Engineer: The target is NrdH-redoxin from Bacillota: MAHKVEVYVQPGCADCRQAEEFLRELGIPFESYDVTADPEAYDRLVNRYESRVTATVVIDGQVFRGFGRNREAIARALQD

The starting nanobody, numbered sequentially along its chain, is: QVQLVESGGGLVQAGGSLRLSCAASGSISSYVDPGWYRQAPGKQRELVAAITRGGSPNYADSVKGRFTISRDNAKNTVYLQMNSLKPGDTAVYYCNLKGSVRFLLSQYWGQGTQVTVSS

Here is the predicted structure of the unmutated complex.
């Protein structure tokens, strides 16, 4: 089943690069939002998803604040 | 850590102009993206204009061609030039700085300045 996956990122963020690489290696389509270039994405991340960290990965509306610390949980969410 | 002081609001006739200023105090990292938001009574706060990291301005559709955002980095000041004002522009206008410190997102808001456009 296809998931709706969003990744919120910023330049120079190693966790962000690792999140995107992880999803690409698994062949998972995702939308990437650079919060420093997109004020509406910044507002969504901070206000809607209540996150102040990048990478933040959102899978079918479930919010994972930080990629590295949530790697296993993210992998499990993508297998469902 | 950063204080924002807004000025330039007031009462103006439709068709008139105002220039809002937002002076930032304190030390700011080089990755601060300034913006202006507004909130009319009974409505949610909305983005009016922002300057992104690349320097490109972004405007709400309702103000394109009438409003101009700019900044003076030497003075740590952000401006909103508002031309051809309409009664629908009546709102409290808020300065906003969006930034990141050690990749932790932070933002700062001013206390707001009232803009009232009379017909």
């Amino acid at each position: 089943m296809a998931h709706k996956v969003e990744v919120y990122v910023q330049p120079g963020c190693a966790d962000c690069r690792q999140a995107e690489e992880f999803l690409r290696e698994l062949g998972i389509p995702f939308e990437s939002y650079d919060v420093t270039a997109d004020p509406e994405a910044y507002d969504r991340l901070v206000n809607r998803y209540e996150s102040r960290v990048t990478a933040t990965v959102v899978i079918d509306g479930q919010v994972f604040r930080g990629f590295g610390r949530n790697r296993e949980a993210i992998a499990r969410a993508l297998q469902d | 850590q950063v204080q924002l002081v807004e000025s330039g609001g007031g009462l103006v006739q439709a068709g008139g102009s105002l220039r809002l200023s937002c002076a930032a105090s304190g030390s700011i990292s080089s990755y601060v993206d300034p913006g202006w938001y507004r909130q009319a009574p009974g409505k949610q706060r909305e983005l009016v204009a922002a300057i992104t990291r690349g320097g490109s301005p972004n405007y709400a559709d309702s103000v394109k061609g009438r409003f101009t955002i700019s900044r003076d980095n030497a003075k740590n000041t952000v401006y909103l030039q508002m031309n051809s004002l309409k009664p629908g522009d009546t709102a409290v206008y808020y300065c906003n700085l969006k930034g990141s410190v050690r990749f932790l997102l932070s933002q700062y808001w001013g206390q707001g300045t009232q803009v009232t456009v009379s017909s």

Analyst: All structures and binding effects discussed here are computed rather than measured.

Engineer: Does K98G/L104E push the binder's predicted affinity up or down?

Analyst: Far down. In the starting design, our incumbent, CDR3 residue K98 lies against target P39 and Y42 and forms a salt bridge with D43, while binder L104 meets target R52. The variant cannot be placed reliably. Glycine may loosen the loop, but the two edits cannot be separated here.

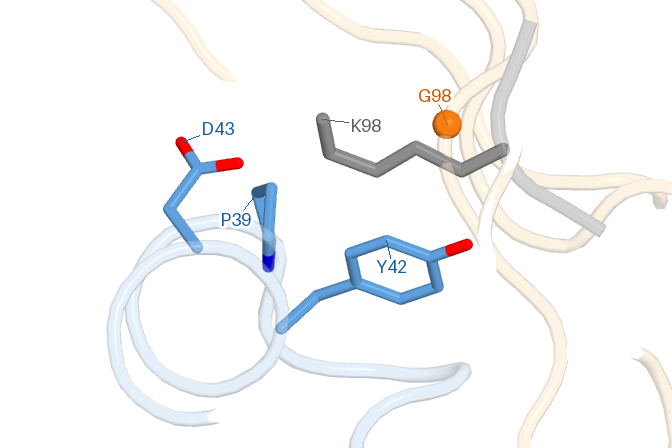
K98G overlaid on the earlier pose, with the old side chain gray, the new residue orange and target P39, Y42 and D43 blue. Each close-up shows one of several predicted models, with close polar atoms joined by dashes; a bond that most other predictions lack is treated as absent in the text.

Engineer: Does predicted binding rise after A50I/G99Y?

Analyst: No, it falls steeply. Binder A50 rests against target P39, and the backbone of binder G99 hydrogen-bonds to target Y42. No dependable arrangement emerges with both enlarged, so perhaps one or both sites lack room.

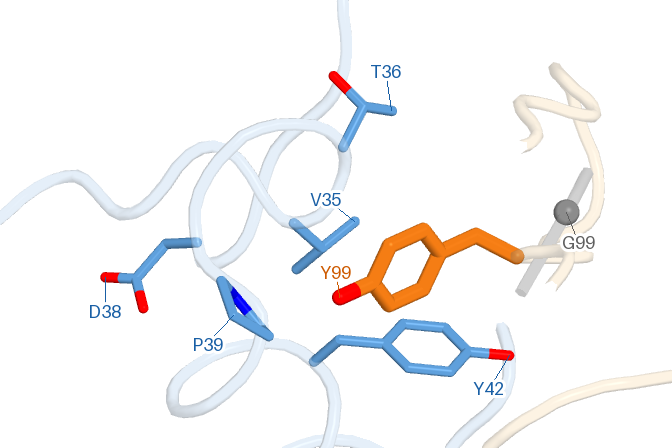
G99Y among target V35, T36, D38, P39 and Y42.

Engineer: Is F103L a predicted improvement?

Analyst: No, it is neither better nor worse, and the incumbent stays. Leucine keeps this CDR3 position's backbone hydrogen bond to target Q10 and its contact with Q10 and C13, losing only G12. The aromatic ring appears dispensable.

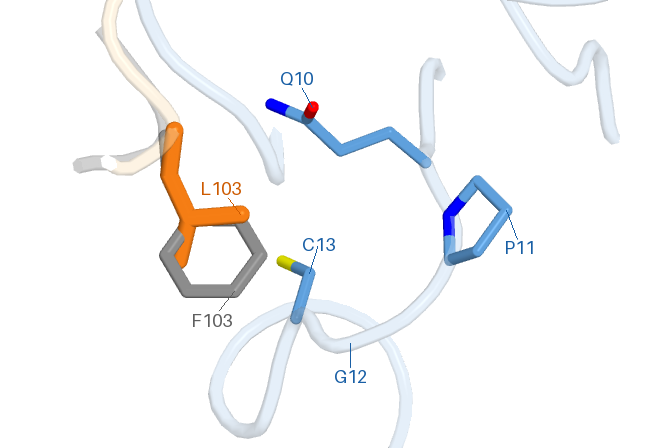
F103L beside target Q10, P11, G12 and C13.

Engineer: Is S100T expected to bind worse than the incumbent?

Analyst: Yes, worse. Binder S100 hydrogen-bonds to target Q10. Threonine also has a hydroxyl, but its extra methyl may crowd the site or turn that hydroxyl away. This is tentative, since the variant's placement is uncertain.

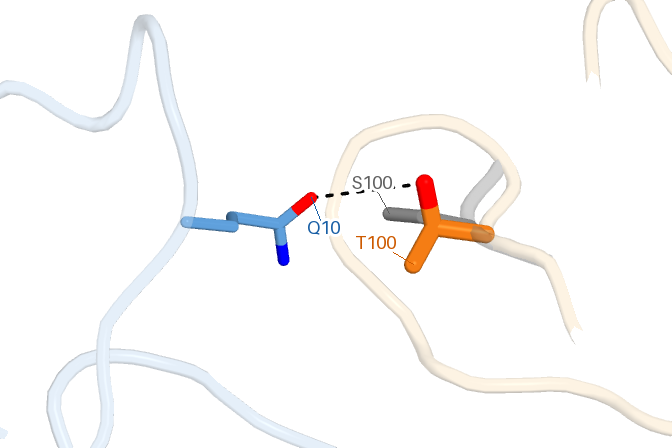
S100T near target Q10.

Engineer: Is K98W/L104Q modelled as a tighter or a looser binder?

Analyst: Much looser. Tryptophan replaces the binder lysine that meets target P39, Y42 and D43, and glutamine replaces the leucine beside target R52. Where the new side chains sit is unclear. The bulky ring may crowd the target helix, though the glutamine could also matter.

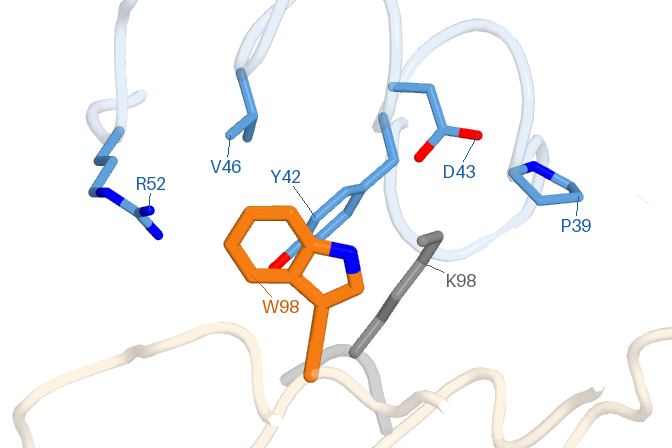
K98W overlaid on the earlier pose, near target P39, Y42, D43, V46 and R52.

Engineer: If R53K/L105Y were the only difference, would predicted binding remain the same?

Analyst: No, it would decrease greatly. Binder R53 contacts target T36, with a hydrogen bond between their backbones. Binder L105 nestles among target V35, Y42, V46 and R52, also bonding to R52's backbone. The variant has no convincing fit, possibly because tyrosine is too large and polar for that mostly hydrophobic pocket.

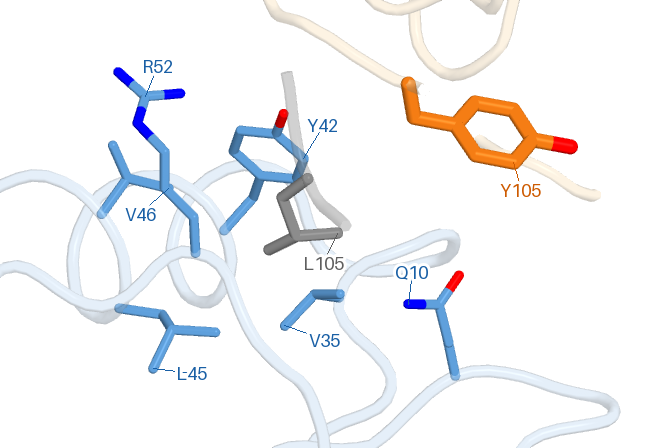
L105Y overlaid on the earlier pose, near target V35, Y42, V46 and R52.

Engineer: Does D33S/S106Y take expected affinity up or down?

Analyst: Far up, and this becomes the incumbent. In CDR1, D33 grazes target T36, whereas S33 grazes P39. Binder position 106 keeps its backbone hydrogen bond to target Y42. Elsewhere, binder V32 gains contact with target T36 and binder N58 with target P39, while binder Q107 eases off Y42. Removing a negative charge near an acidic helix may help, as may tyrosine's support of CDR3, but neither edit is isolated.

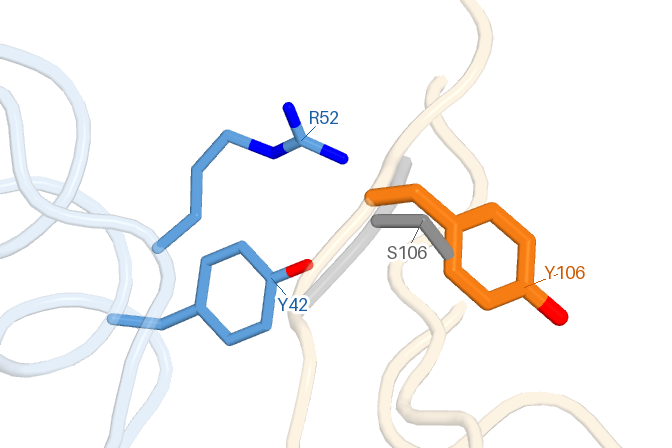
S106Y beside target Y42 and R52.

Engineer: Which way does T52S/S100D move computed affinity?

Analyst: Down. Binder position 52 still touches target A37, but D100 loses serine's hydrogen bond to target Q10. The backbone bonds from binder G99 to target Y42 and binder F103 to target Q10 also go, as does binder L105's contact with target V46. That pattern suggests aspartate unsettles CDR3, though T52S may contribute.

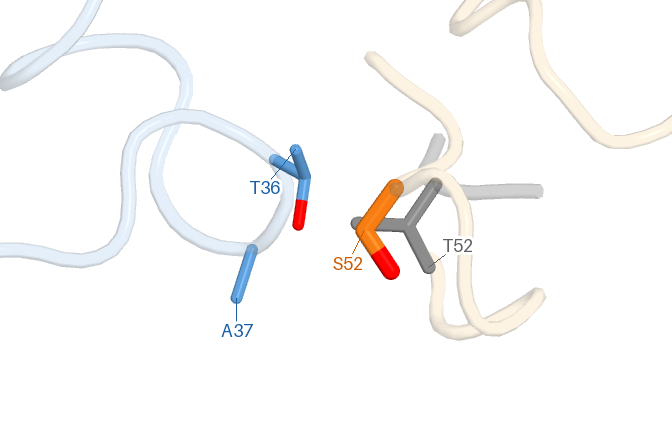
T52S beside target T36 and A37.

Engineer: Does modelled binding rise with L105Y/Q107I?

Analyst: No, it drops sharply. Binder Q107 only skims target Y42, D43 and V46, whereas L105 fills the pocket there. Tyrosine at 105 again accompanies an unreliable complex, making it the likelier cause, although it again has a companion edit.

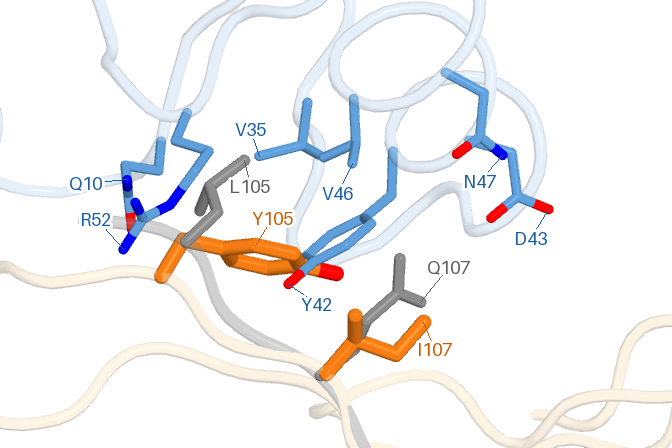
L105Y/Q107I overlaid on the earlier pose, near target V35, Y42, D43, V46 and R52.

Engineer: Does T52Q/L105E improve predicted binding?

Analyst: No, it is a large regression. Binder T52 adjoins target A37, and L105 sits against target V35, Y42 and V46. The new contacts cannot be trusted, but burying a carboxylate in such greasy surroundings would probably be costly.

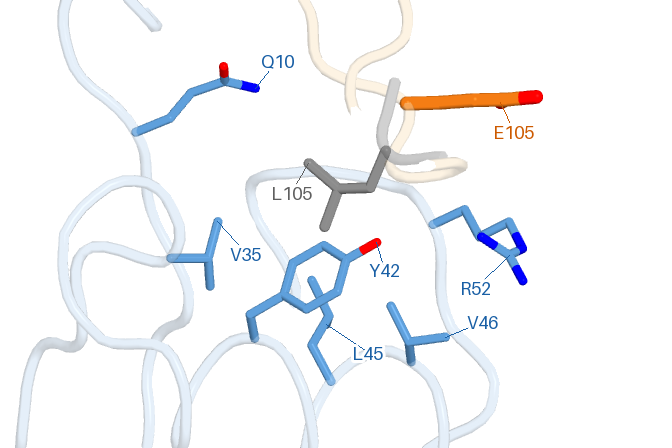
L105E among target V35, Y42, L45, V46 and R52.

Engineer: Is K98A predicted to bind worse than the incumbent?

Analyst: No, better, and it is carried forward. Alanine gives up the salt bridge to target D43 and contact with P39, but still meets Y42. Binder Y37 gains a hydrogen bond to target N47, binder L47 reaches target D43, and binder S33 settles against target P39. The shorter side chain seems to let the target helix sit closer to the framework, outweighing the lost charge pair.

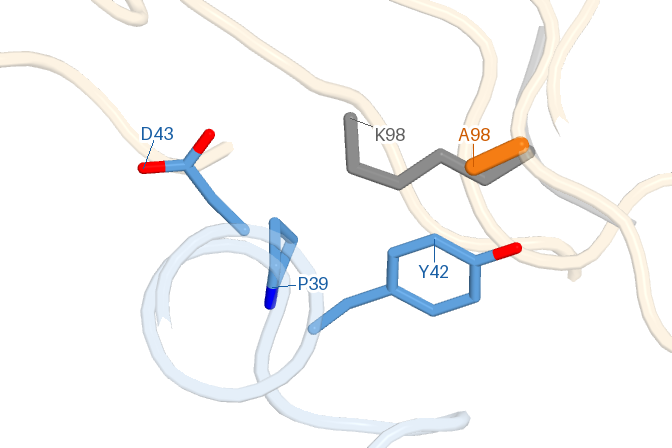
K98A beside target P39, Y42 and D43.

Engineer: Should we expect T52I/Y106F to bind more tightly or more loosely?

Analyst: Far more loosely, by prediction. Both positions keep their contacts, 52 with target A37 and P39, and 106 with target Y42. However, binder Y37 loses its hydrogen bonds to target D43 and N47, and binder L47 leaves D43. A new salt bridge from binder R45 to D43 and a hydrogen bond and contact from binder R53 to target T36 apparently fail to compensate. Either edit could be shifting the interface.

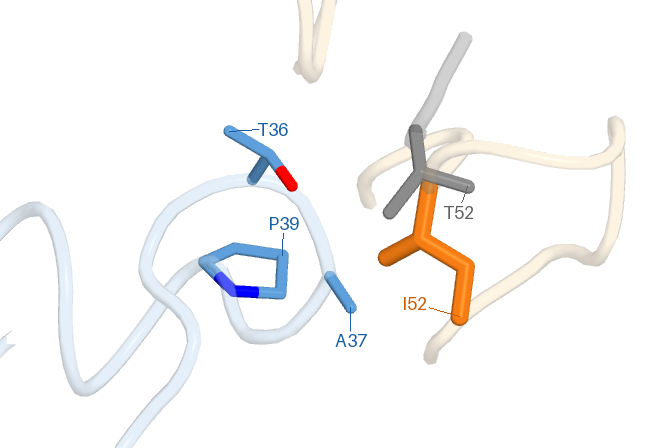
T52I beside target T36, A37 and P39.

Engineer: Would computed binding stay the same with P34V/L104E?

Analyst: No, it would increase, making this the incumbent. Binder position 34 has no stable target contact before or after. L104 brushes target R52 and V53, E104 brushes Q10 and R52, and binder S33 eases off target P39. These contacts do not explain the gain. Glutamate might be attracted to R52, or valine might suit the binder's fold.

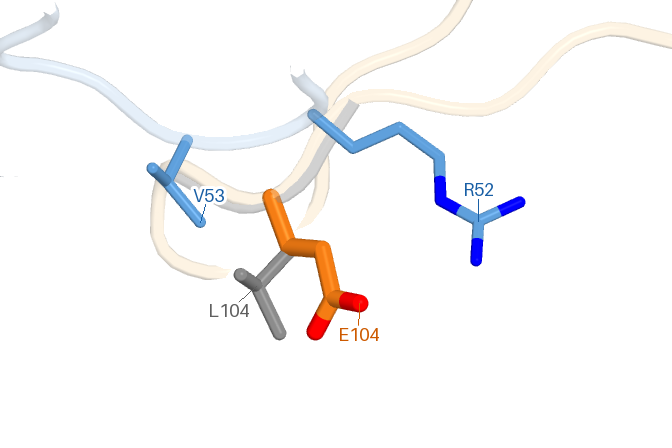
L104E near target R52 and V53.

Engineer: Does A98L/Y106S send predicted affinity up or down?

Analyst: A long way down. Binder L98 still contacts target Y42, and S106 retains the backbone hydrogen bond to it, so the contacts offer no explanation. The pair does restore bulk at 98 and serine at 106, running against earlier gains.

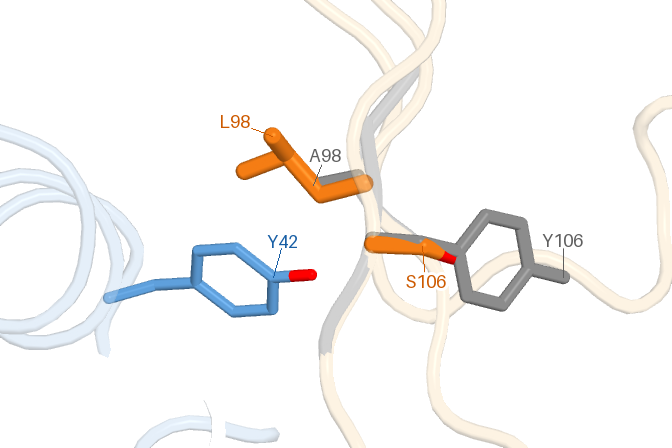
A98L/Y106S around target Y42.

Engineer: Is binding expected to rise after S33T/F103I?

Analyst: No, it falls markedly. Binder T33 meets target P39 more fully. I103 keeps target C13 but loses Q10 and G12, and its backbone hydrogen bond switches from Q10 to the backbone of target T54. Binder R102's backbone now bonds to Q10. Isoleucine's branching near the backbone may reposition the loop, though T33 could share the blame.

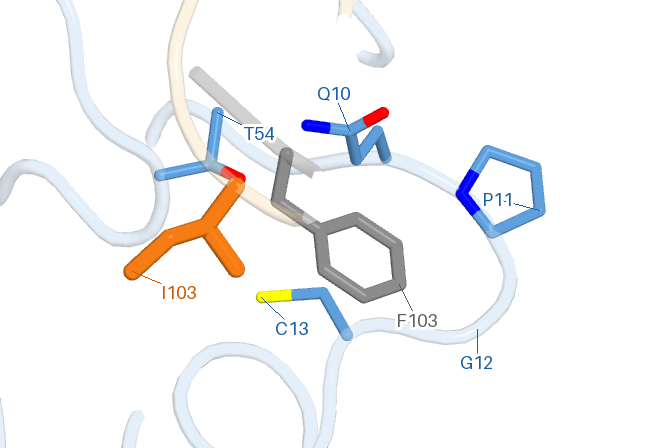
F103I beside target Q10, G12, C13 and T54.

Engineer: Does S100Y/E104D represent a modelled improvement?

Analyst: No, a severe regression. Binder Y100 trades the hydrogen bond to target Q10 for contact with T36, while D104 only grazes target R52 and V53. Losing the small serine is the more plausible cause, consistent with the threonine and aspartate variants.

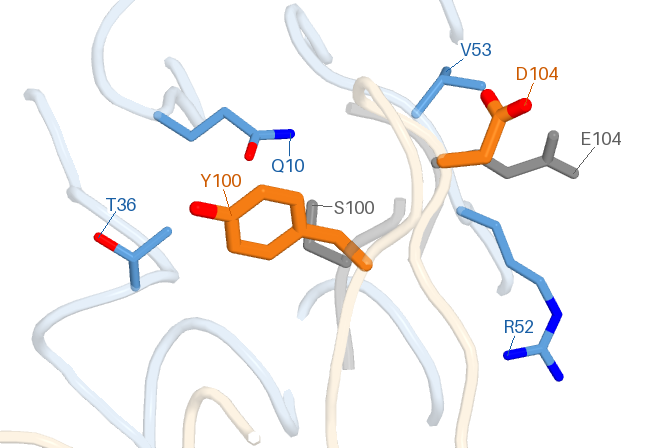
S100Y/E104D near target Q10, T36, R52 and V53.

Engineer: Is Y59A worse than the incumbent in predicted binding?

Analyst: No, they are comparable, and the edit is not kept. Either side chain at this CDR2 position makes only glancing contact with target E40, so the ring probably contributes little.

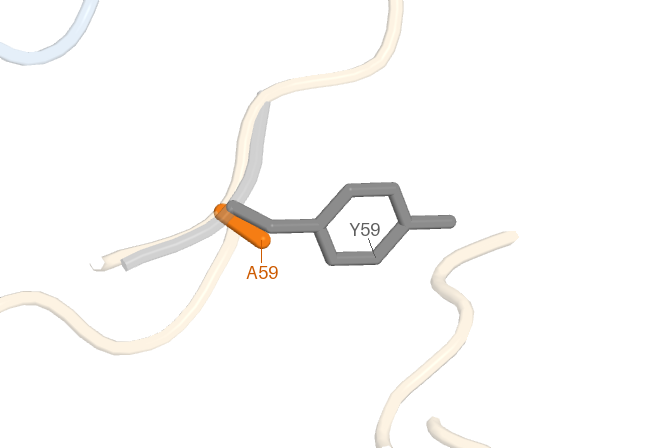
Y59A, with no target residue close enough to draw.

Engineer: Is V32Q/N58V computed to be tighter or looser?

Analyst: Much looser. Binder V32 touches target T36 and Y42, while glutamine keeps only T36. Position 58 retains target P39 and E40, but binder L47 loses P39. Poorer nonpolar contact along the helix may be responsible, through either edit.

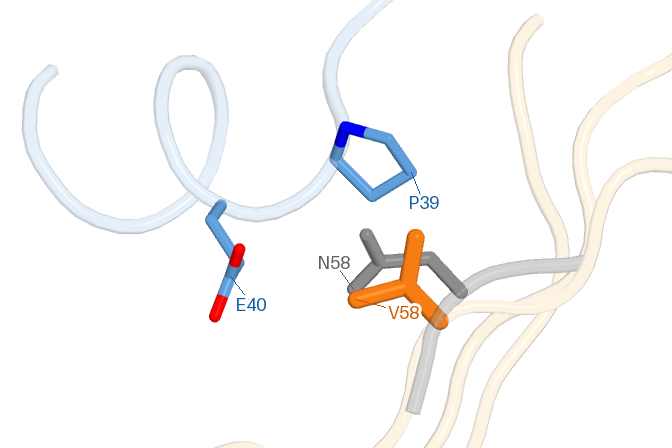
N58V beside target P39 and E40.

Engineer: Which design comes out best overall?

Analyst: The one carrying D33S/P34V/K98A/L104E/S106Y, predicted to bind far better than the start, with a confidently modelled interface: QVQLVESGGGLVQAGGSLRLSCAASGSISSYVSVGWYRQAPGKQRELVAAITRGGSPNYADSVKGRFTISRDNAKNTVYLQMNSLKPGDTAVYYCNLAGSVRFELYQYWGQGTQVTVSS

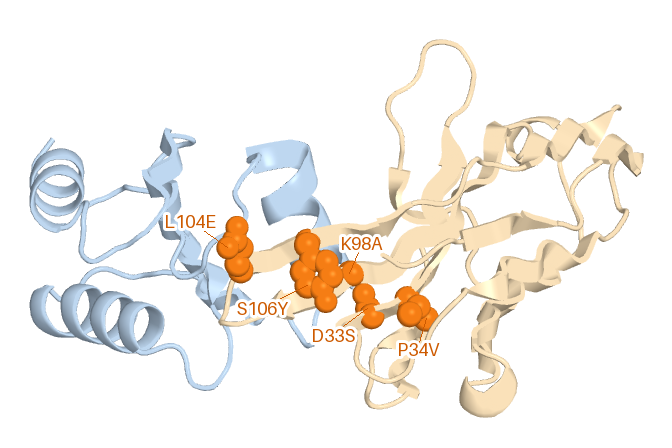
The final complex, with the target pale blue, the binder pale orange and side chains that differ from the start as orange spheres.

Engineer: What does this target want from a binder?

Analyst: The predictions favor close, largely nonpolar contact around target P39, Y42 and V46. Binder L105 fills the pocket beside Y42, while V32, a small A98 and Q107 flank that ring, and the backbones of G99 and Y106 hydrogen-bond to it. Binder L47, A50, T52 and N58 cover P39, and framework Y37 hydrogen-bonds to target D43 and N47. At the target's Q10 to C13 loop, they favor serine at binder 100 and phenylalanine or leucine at 103. The pairs D33S/S106Y and P34V/L104E earn their credit jointly.

The predictions argue against replacing binder S100 or keeping K98 merely for its salt bridge. With less certainty, since the edits come paired, they also disfavor charge or an aromatic ring at 105, glycine or bulk at 98, and larger residues at 50, 52 and 99.